Biochemist: The surface this minibinder covers is a mostly helical face of the Hpt domain-containing protein from Acetobacteraceae, where hydrophobic side chains lie among acidic ones.

The target sequence is: MKAAVSGSAYVDPAQAVCHRRGVDILDPQIARELAAELPPDVFAEVLRTFEADLTRLAAEMQQAARQGDAEGCRRSAHALAGTAASIGAQALERVARLALGPDPRPTGQPELEEVQRILHATLQALRALPETCPRP

The starting binder is: QNFYEKLKEIAKSPGKNPRGESLAKLLYELYKKIESEEERKRRERVVERFLPYFEERIKEEEKQ

Predicted structure:
């Protein structure tokens, strides 16, 4: 692409957010918009709400899988993916959608472990966002 | 007109996700205080991202 001509493309805001192994845990554009456009206390409440919901939905997905409840797994994974997308948690959205798979069966243990690993990273990244915002 | 009314409706909906309803109410109260049309449009764009989330969570819990 010809982006190198403008010279400012090399400072990608996506790299200024939590970055590990070349995969952005959070969408930096969404994170920046939320931090810039919401008062700090409202922004913190958004983050707390989504942290709680992401945790709950992942736990529901795990519980359904342990019970052999394929429909419950699918519902929880869909809800987890959509919730993650709304807050810009793109790594978690991706693993939740992969856990759905094309086959309607309970989520397997490897997929559950990956969801939990990415959830933990996602929660850490969300908690860090208030520290990366301009302080009053 | 439409965004503001939708947010208000979601904030009033009962459900099993009280944090989601509380957040919708907080955003509605914040939005209600904005007098600048420019600021309102900016914040509306950001908050509108959450409308499908709130609606889906409320409907999902009511169906179960």
């Amino acid at each position: 692409m010809k982006a190198a001509v403008s010279g400012s493309a090399y400072v990608d805001p996506a790299q200024a957010v939590c970055h590990r192994r070349g995969v952005d845990i959070l969408d930096p554009q969404i994170a920046r918009e939320l931090a810039a456009e919401l008062p700090p206390d409202v922004f913190a409440e958004v983050l707390r709400t989504f942290e709680a919901d992401l945790t709950r939905l992942a736990a529901e997905m795990q519980q359904a899988a342990r019970q052999g409840d394929a429909e419950g797994c699918r519902r929880s994974a869909h809800a987890l993916a959509g919730t993650a997308a709304s807050i810009g948690a793109q790594a978690l959205e991706r693993v939740a959608r992969l856990a759905l798979g094309p086959d309607p069966r309970p989520t397997g243990q490897p997929e559950l472990e990956e969801v939990q690993r990415i959830l933990h990273a996602t929660l850490q990244a969300l908690r860090a966002l208030p520290e990366t915002c301009p302080r009053p | 007109q439409n965004f503001y009314e939708k947010l208000k409706e979601i904030a009033k909906s009962p459900g099993k996700n009280p944090r989601g309803e509380s957040l919708a109410k907080l955003l509605y109260e914040l939005y209600k205080k904005i007098e600048s049309e420019e600021e309102r449009k900016r914040r509306e764009r950001v908050v509108e991202r959450f409308l499908p989330y709130f609606e889906e969570r409320i409907k999902e819990e009511e169906k179960q």

Structural biologist: All the structures and binding effects here are predicted by computation, and none is measured. The binder meets that face with helices 2 and 3 and a loop. Each mutant is compared with the reference, the best design so far, which is initially the starting binder.

Biochemist: What does F to E at position 50, in the binder's helix 3, do?

Structural biologist: Computed binding goes down sharply. The binder's F50 rests against the target's L34, V46, F50, S86 and I87, a largely hydrophobic patch. The mutant has no reliable pose, probably because burying a carboxylate there is costly.

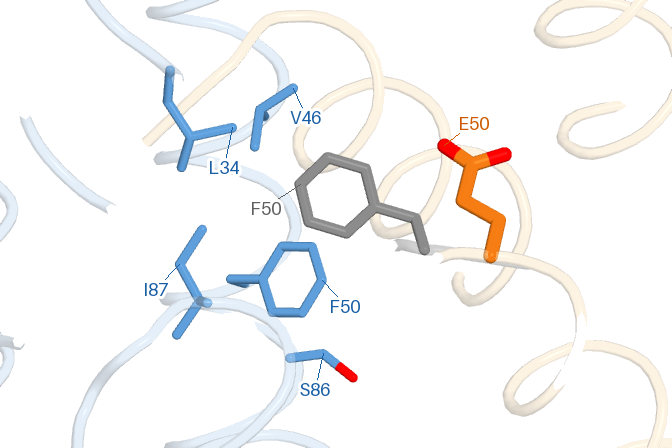
F to E at position 50, overlaid on the reference pose near target L34, V46, F50, S86 and I87, with the old side chain gray, the new one orange and target residues blue. Only one of the repeated predictions is pictured each time, with dashes for its possible hydrogen bonds; the discussion ignores those that don't recur across predictions.

Biochemist: And F to L at position 50?

Structural biologist: That is inferior by the score, though less severely, and its placement is uncertain. Leucine keeps the hydrophobic character but presumably fills the patch less well than a flat ring.

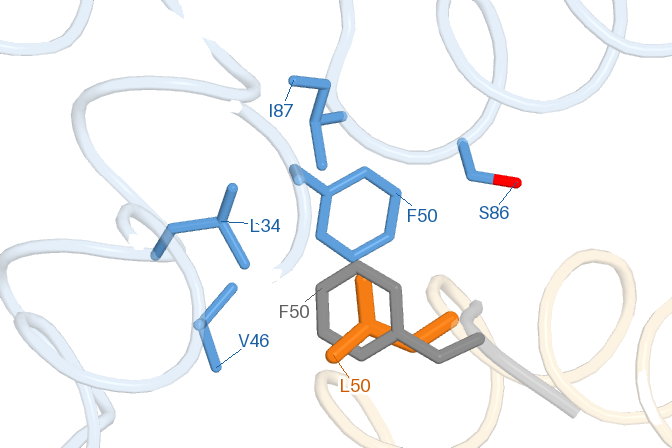
F to L at position 50, with target L34, V46, F50, S86 and I87.

Biochemist: How about R to A at position 49, next door?

Structural biologist: It is computed to be strongly unfavorable. The binder's R49 lies against the target's I30 and S86 and forms a salt bridge with E33. Alanine offers neither reach nor charge, and no dependable pose emerges. This mutant cannot tell us which loss matters more.

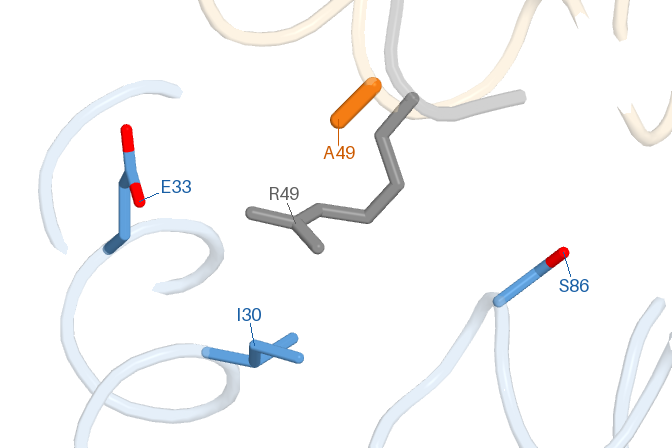
R to A at position 49, with target I30, E33 and S86.

Biochemist: In helix 2, what comes of L to Q at position 27?

Structural biologist: Computed binding goes down, and the pose becomes uncertain. The binder's L27 only grazes the target's V42, so direct contact explains little. The leucine may help support the binder's own fold.

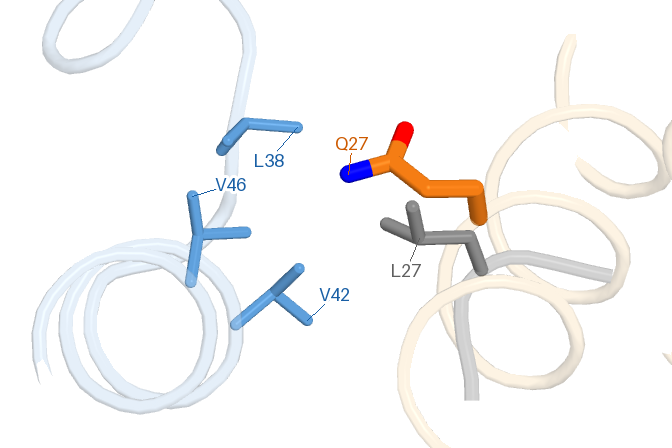
L to Q at position 27, with target L38, V42 and V46.

Biochemist: What about L to K at position 30?

Structural biologist: The score is essentially unchanged, so the reference stays. The binder's L30 touches the target's P39, whereas lysine lies against V42 and pairs with D41. Meanwhile, binder R49 trades its salt bridge with target E33 for a hydrogen bond to the backbone of A85. The gains and losses seem to cancel.

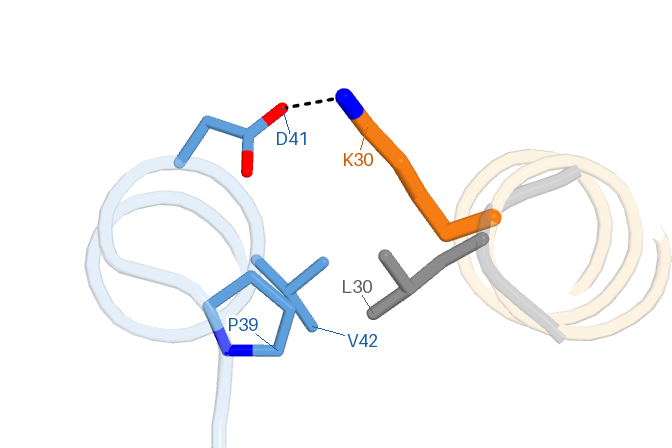
L to K at position 30, with target P39, D41 and V42.

Biochemist: How does F to W at position 50 fare?

Structural biologist: This mutant is inferior by the score and cannot be placed with confidence. Tryptophan is aromatic too, but may be too bulky for the space around the target's L34, V46 and F50. With leucine also falling short, shape appears to matter alongside hydrophobicity.

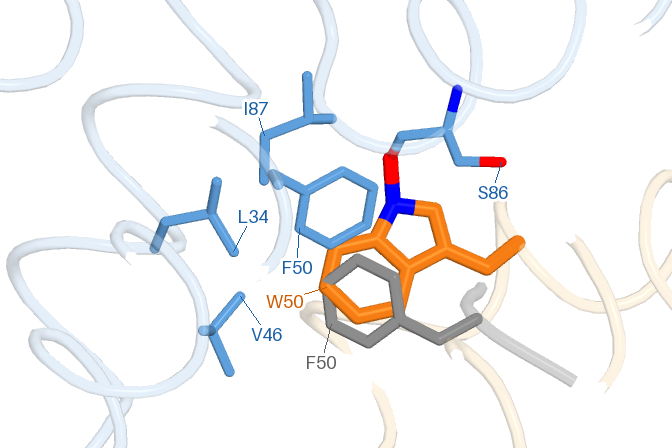
F to W at position 50, with target L34, V46, F50, S86 and I87.

Biochemist: And V to N at position 46, a turn back along helix 3?

Structural biologist: Computed binding goes down a long way. The binder's V46 nestles against the target's L34 and E37, and the mutant has no trustworthy pose. Asparagine likely puts a polar amide where nonpolar packing is needed, and it is also a poor helix former.

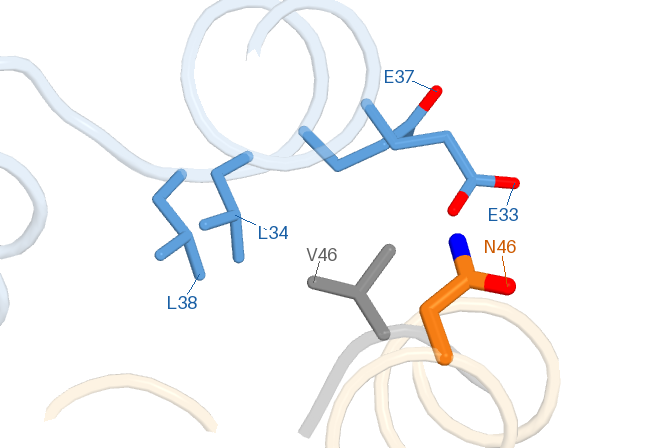
V to N at position 46, overlaid on the reference pose near target E33, L34, E37 and L38.

Biochemist: What happens with Y to I at position 53?

Structural biologist: The mutation is computed to be highly unfavorable. The binder's Y53 packs against the target's F50, D53 and T83 and hydrogen-bonds to D53. The mutant's pose is unresolved, but a short, branched isoleucine cannot make that bond and probably cannot cover the same surface.

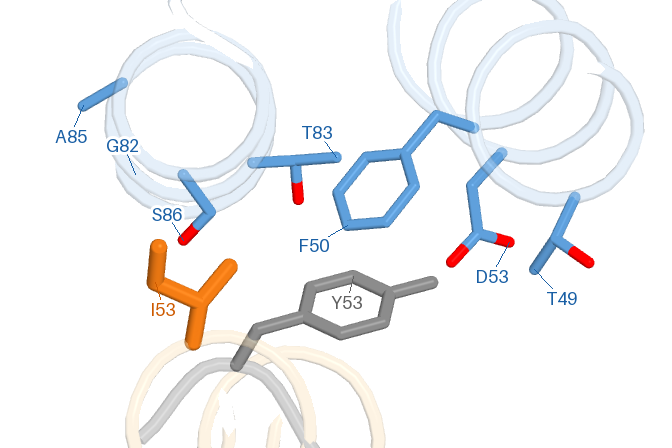
Y to I at position 53, overlaid on the reference pose near target T49, F50, D53, T83 and S86.

Biochemist: Near the binder's C-terminus, what about K to A at position 63?

Structural biologist: Computed binding stays about level, and the mutation is not kept. Neither side chain makes a lasting contact with the target. Binder V46 picks up target L38, with no evident benefit.

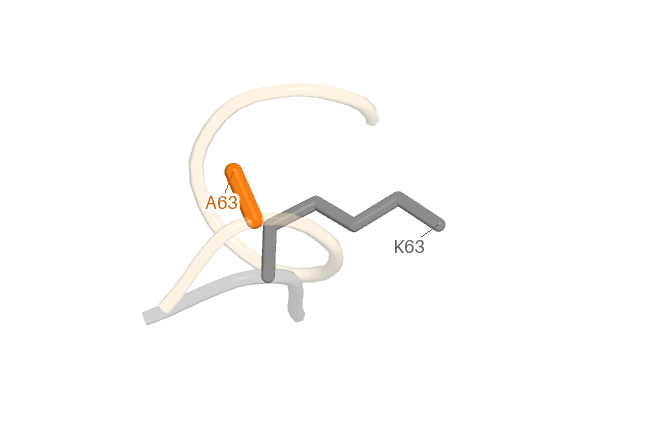
K to A at position 63, with no target residue near enough to draw.

Biochemist: Back in helix 2, what does L to S at position 23 give?

Structural biologist: A mutant that is inferior by the score. The binder's L23 sits against the target's E45, V46 and T49. Small, polar serine presumably leaves that surface uncovered, although no firm pose is available to show it.

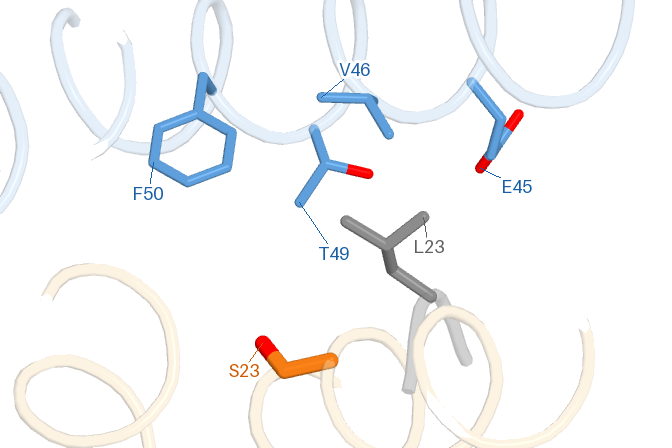
L to S at position 23, overlaid on the reference pose near target E45, V46, T49 and F50.

Biochemist: And F to A at position 50?

Structural biologist: Computed binding goes down steeply, with no convincing pose. Removing the ring would leave a gap over the target's hydrophobic patch. At this position leucine and tryptophan cost less than alanine or glutamate, which suggests that hydrophobic bulk helps and phenylalanine fits best.

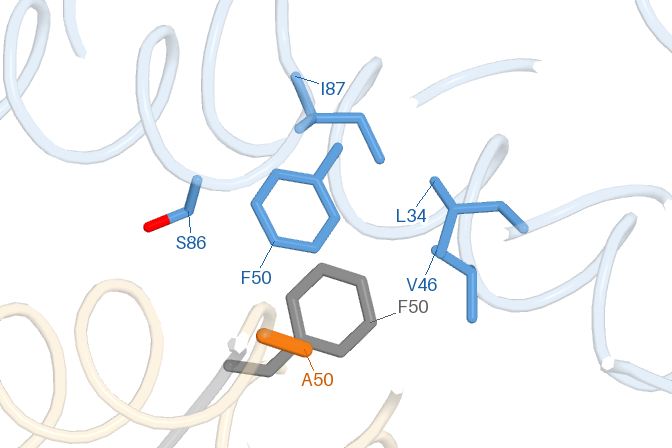
F to A at position 50, overlaid on the reference pose near target L34, V46, F50, S86 and I87.

Biochemist: What is the result of R to Y at position 45, in helix 3?

Structural biologist: It is far inferior by the score, and the pose is in doubt. The binder's R45 only brushes the target's E33, so the contacts do not account for so large a drop. Losing a positive charge near an acidic surface might contribute.

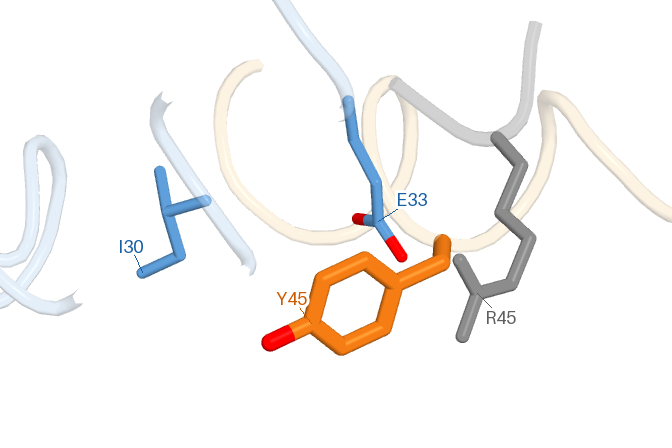
R to Y at position 45, with target I30 and E33.

Biochemist: How about L to M at position 23?

Structural biologist: It is computed to be roughly neutral and is not carried forward. Methionine keeps the target's V46 and T49, gives up E45 and reaches F50. Set beside serine, this suggests the position needs a sizeable hydrophobic chain, with some freedom of shape. Binder R49 again loses its salt bridge to target E33 without a net penalty, so that pairing may be dispensable.

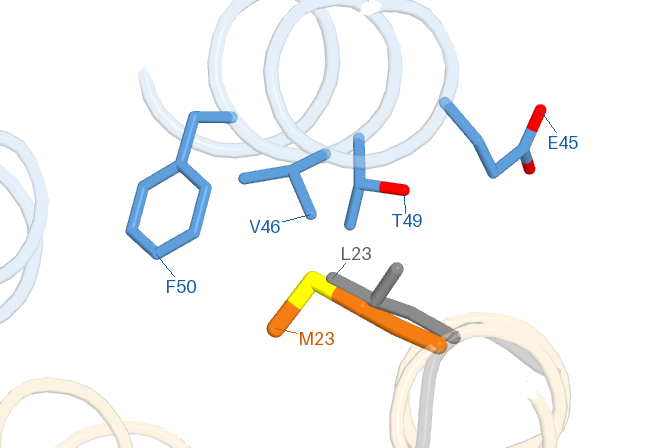
L to M at position 23, with target E45, V46, T49 and F50.

Biochemist: What does Y to W at position 53 do?

Structural biologist: Computed binding goes up substantially, and this mutant becomes the reference. Like tyrosine, tryptophan packs against the target's F50, D53 and T83 and hydrogen-bonds to D53. It adds packing with T49 and a hydrogen bond to T83. Nearby, binder R19 settles against target R56, and binder R57 forms a salt bridge with target D53. A broad ring with a polar group seems to suit this partly polar site, which would also explain isoleucine's poor showing.

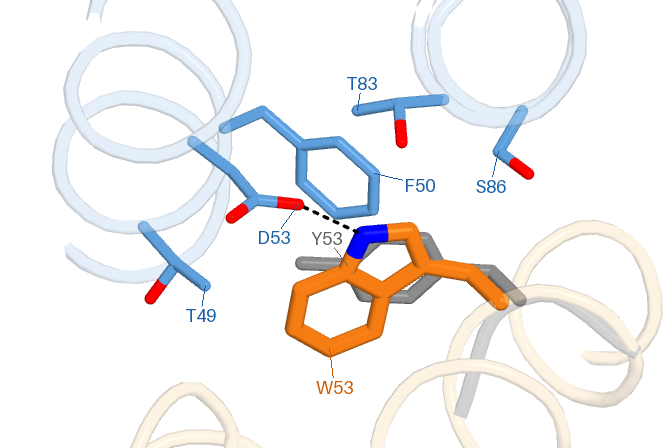
Y to W at position 53, with target T49, F50, D53, T83 and S86.

Biochemist: With W53 in place, what about R to E at position 57, a turn further on?

Structural biologist: That is superior by the score, so the reference now carries both W53 and E57. The binder's R57 pairs with the target's D53 and hydrogen-bonds to T83, but also sits close to the positive R56. Glutamate makes no persistent target contact. Instead, binder R19 moves from target R56 to pack and form a salt bridge with D53, and binder V47 meets target L38. The gain plausibly comes from easing repulsion at position 57 while another arginine takes over the salt bridge.

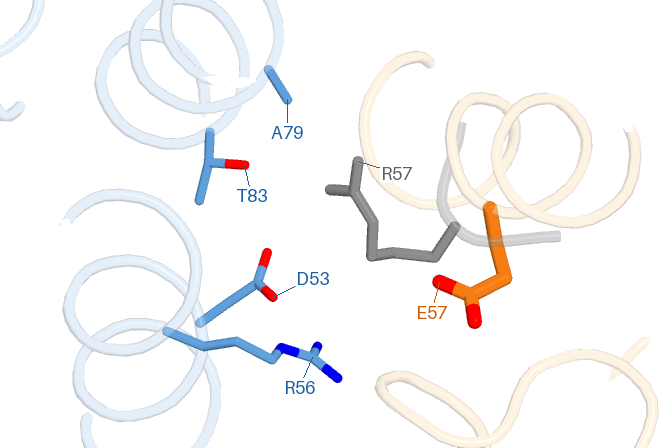
R to E at position 57, with target D53, R56, A79 and T83.

Biochemist: In the binder's loop, what follows from P to A at position 14?

Structural biologist: The change is computed to be very unfavorable, though neither residue steadily touches the target. Binder R19 shifts its packing from target D53 to R56, binder V46 from target L34 to L38, and binder V47 loses L38, while binder L26 gains target V42. These shifts do not clearly explain the drop. Proline's rigidity may help shape the loop that presents R19.

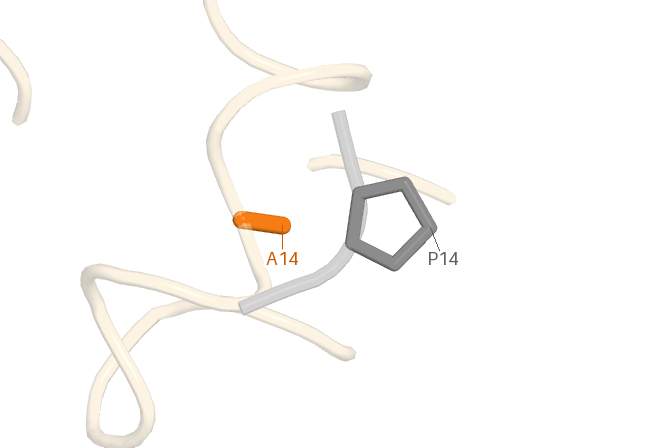
P to A at position 14, with the old binder overlaid on the new pose and no target residue near enough to draw.

Biochemist: And E to K at position 39, in helix 3?

Structural biologist: Computed binding hardly moves, so the reference stands. The binder's E39 has no stable target contact, while lysine forms a salt bridge with the target's E37. Binder S22 and L26 gain packing on target E45 and V42, respectively, and binder R19 again shifts from target D53 to R56. Binder V47 loses target L38, and binder F50 loses target S86. The new ion pair may be offset, or too exposed to add much.

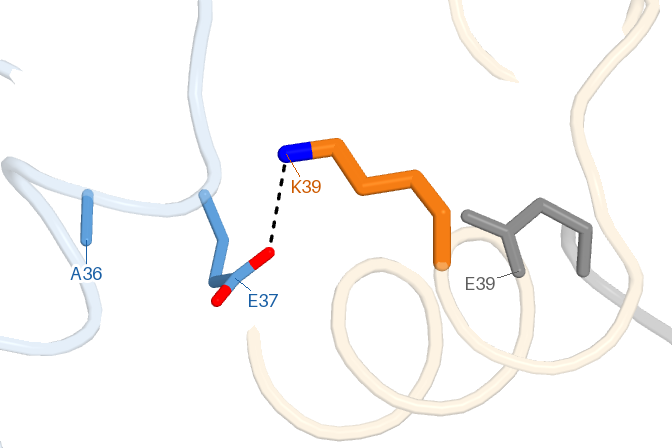
E to K at position 39, with the old binder overlaid on the new pose near target A36 and E37.

Biochemist: Which design is best overall?

Structural biologist: The one combining Y to W at position 53 with R to E at position 57. It is far superior to the start by the score, and its interface is predicted with confidence.

Its sequence is: QNFYEKLKEIAKSPGKNPRGESLAKLLYELYKKIESEEERKRRERVVERFLPWFEEEIKEEEKQ

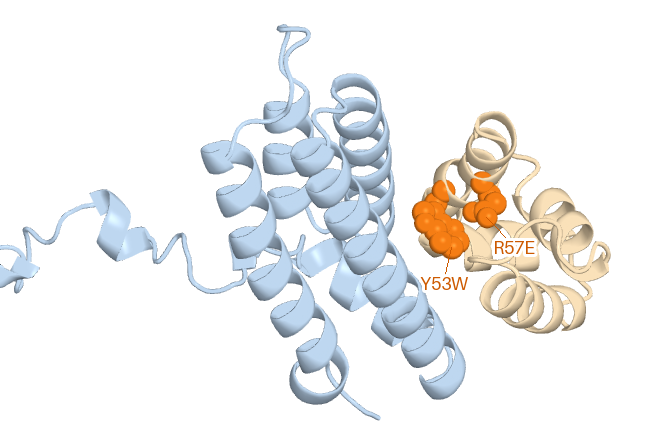
The final complex, with the target pale blue, the binder pale orange and the side chains that differ from the start as orange spheres.

Biochemist: So what does this target want from a binder?

Structural biologist: The predictions favor a hydrophobic center built on helix 3. That means phenylalanine at binder position 50, over the target's L34, V46, F50 and I87, and valine at 46, against target L34 and E37. At 53 they favor tryptophan, covering target T49, F50 and T83 and hydrogen-bonding to target D53. From helix 2, leucine or methionine at 23 covers target V46 and T49.

Around that center, the best model has the binder's R49 lying on target I30, and its R43 and R19 pairing with target E37 and D53, though neither of those last arginines is tested by mutation. Near the target's R56, glutamate is preferred to arginine at binder position 57.

The predictions argue against shrinking the central side chains, making them polar or enlarging binder F50. They also favor keeping the binder's P14, L27 and R45, despite little or no target contact. New salt bridges at the rim, from lysine at binder position 30 or 39, bring no computed gain.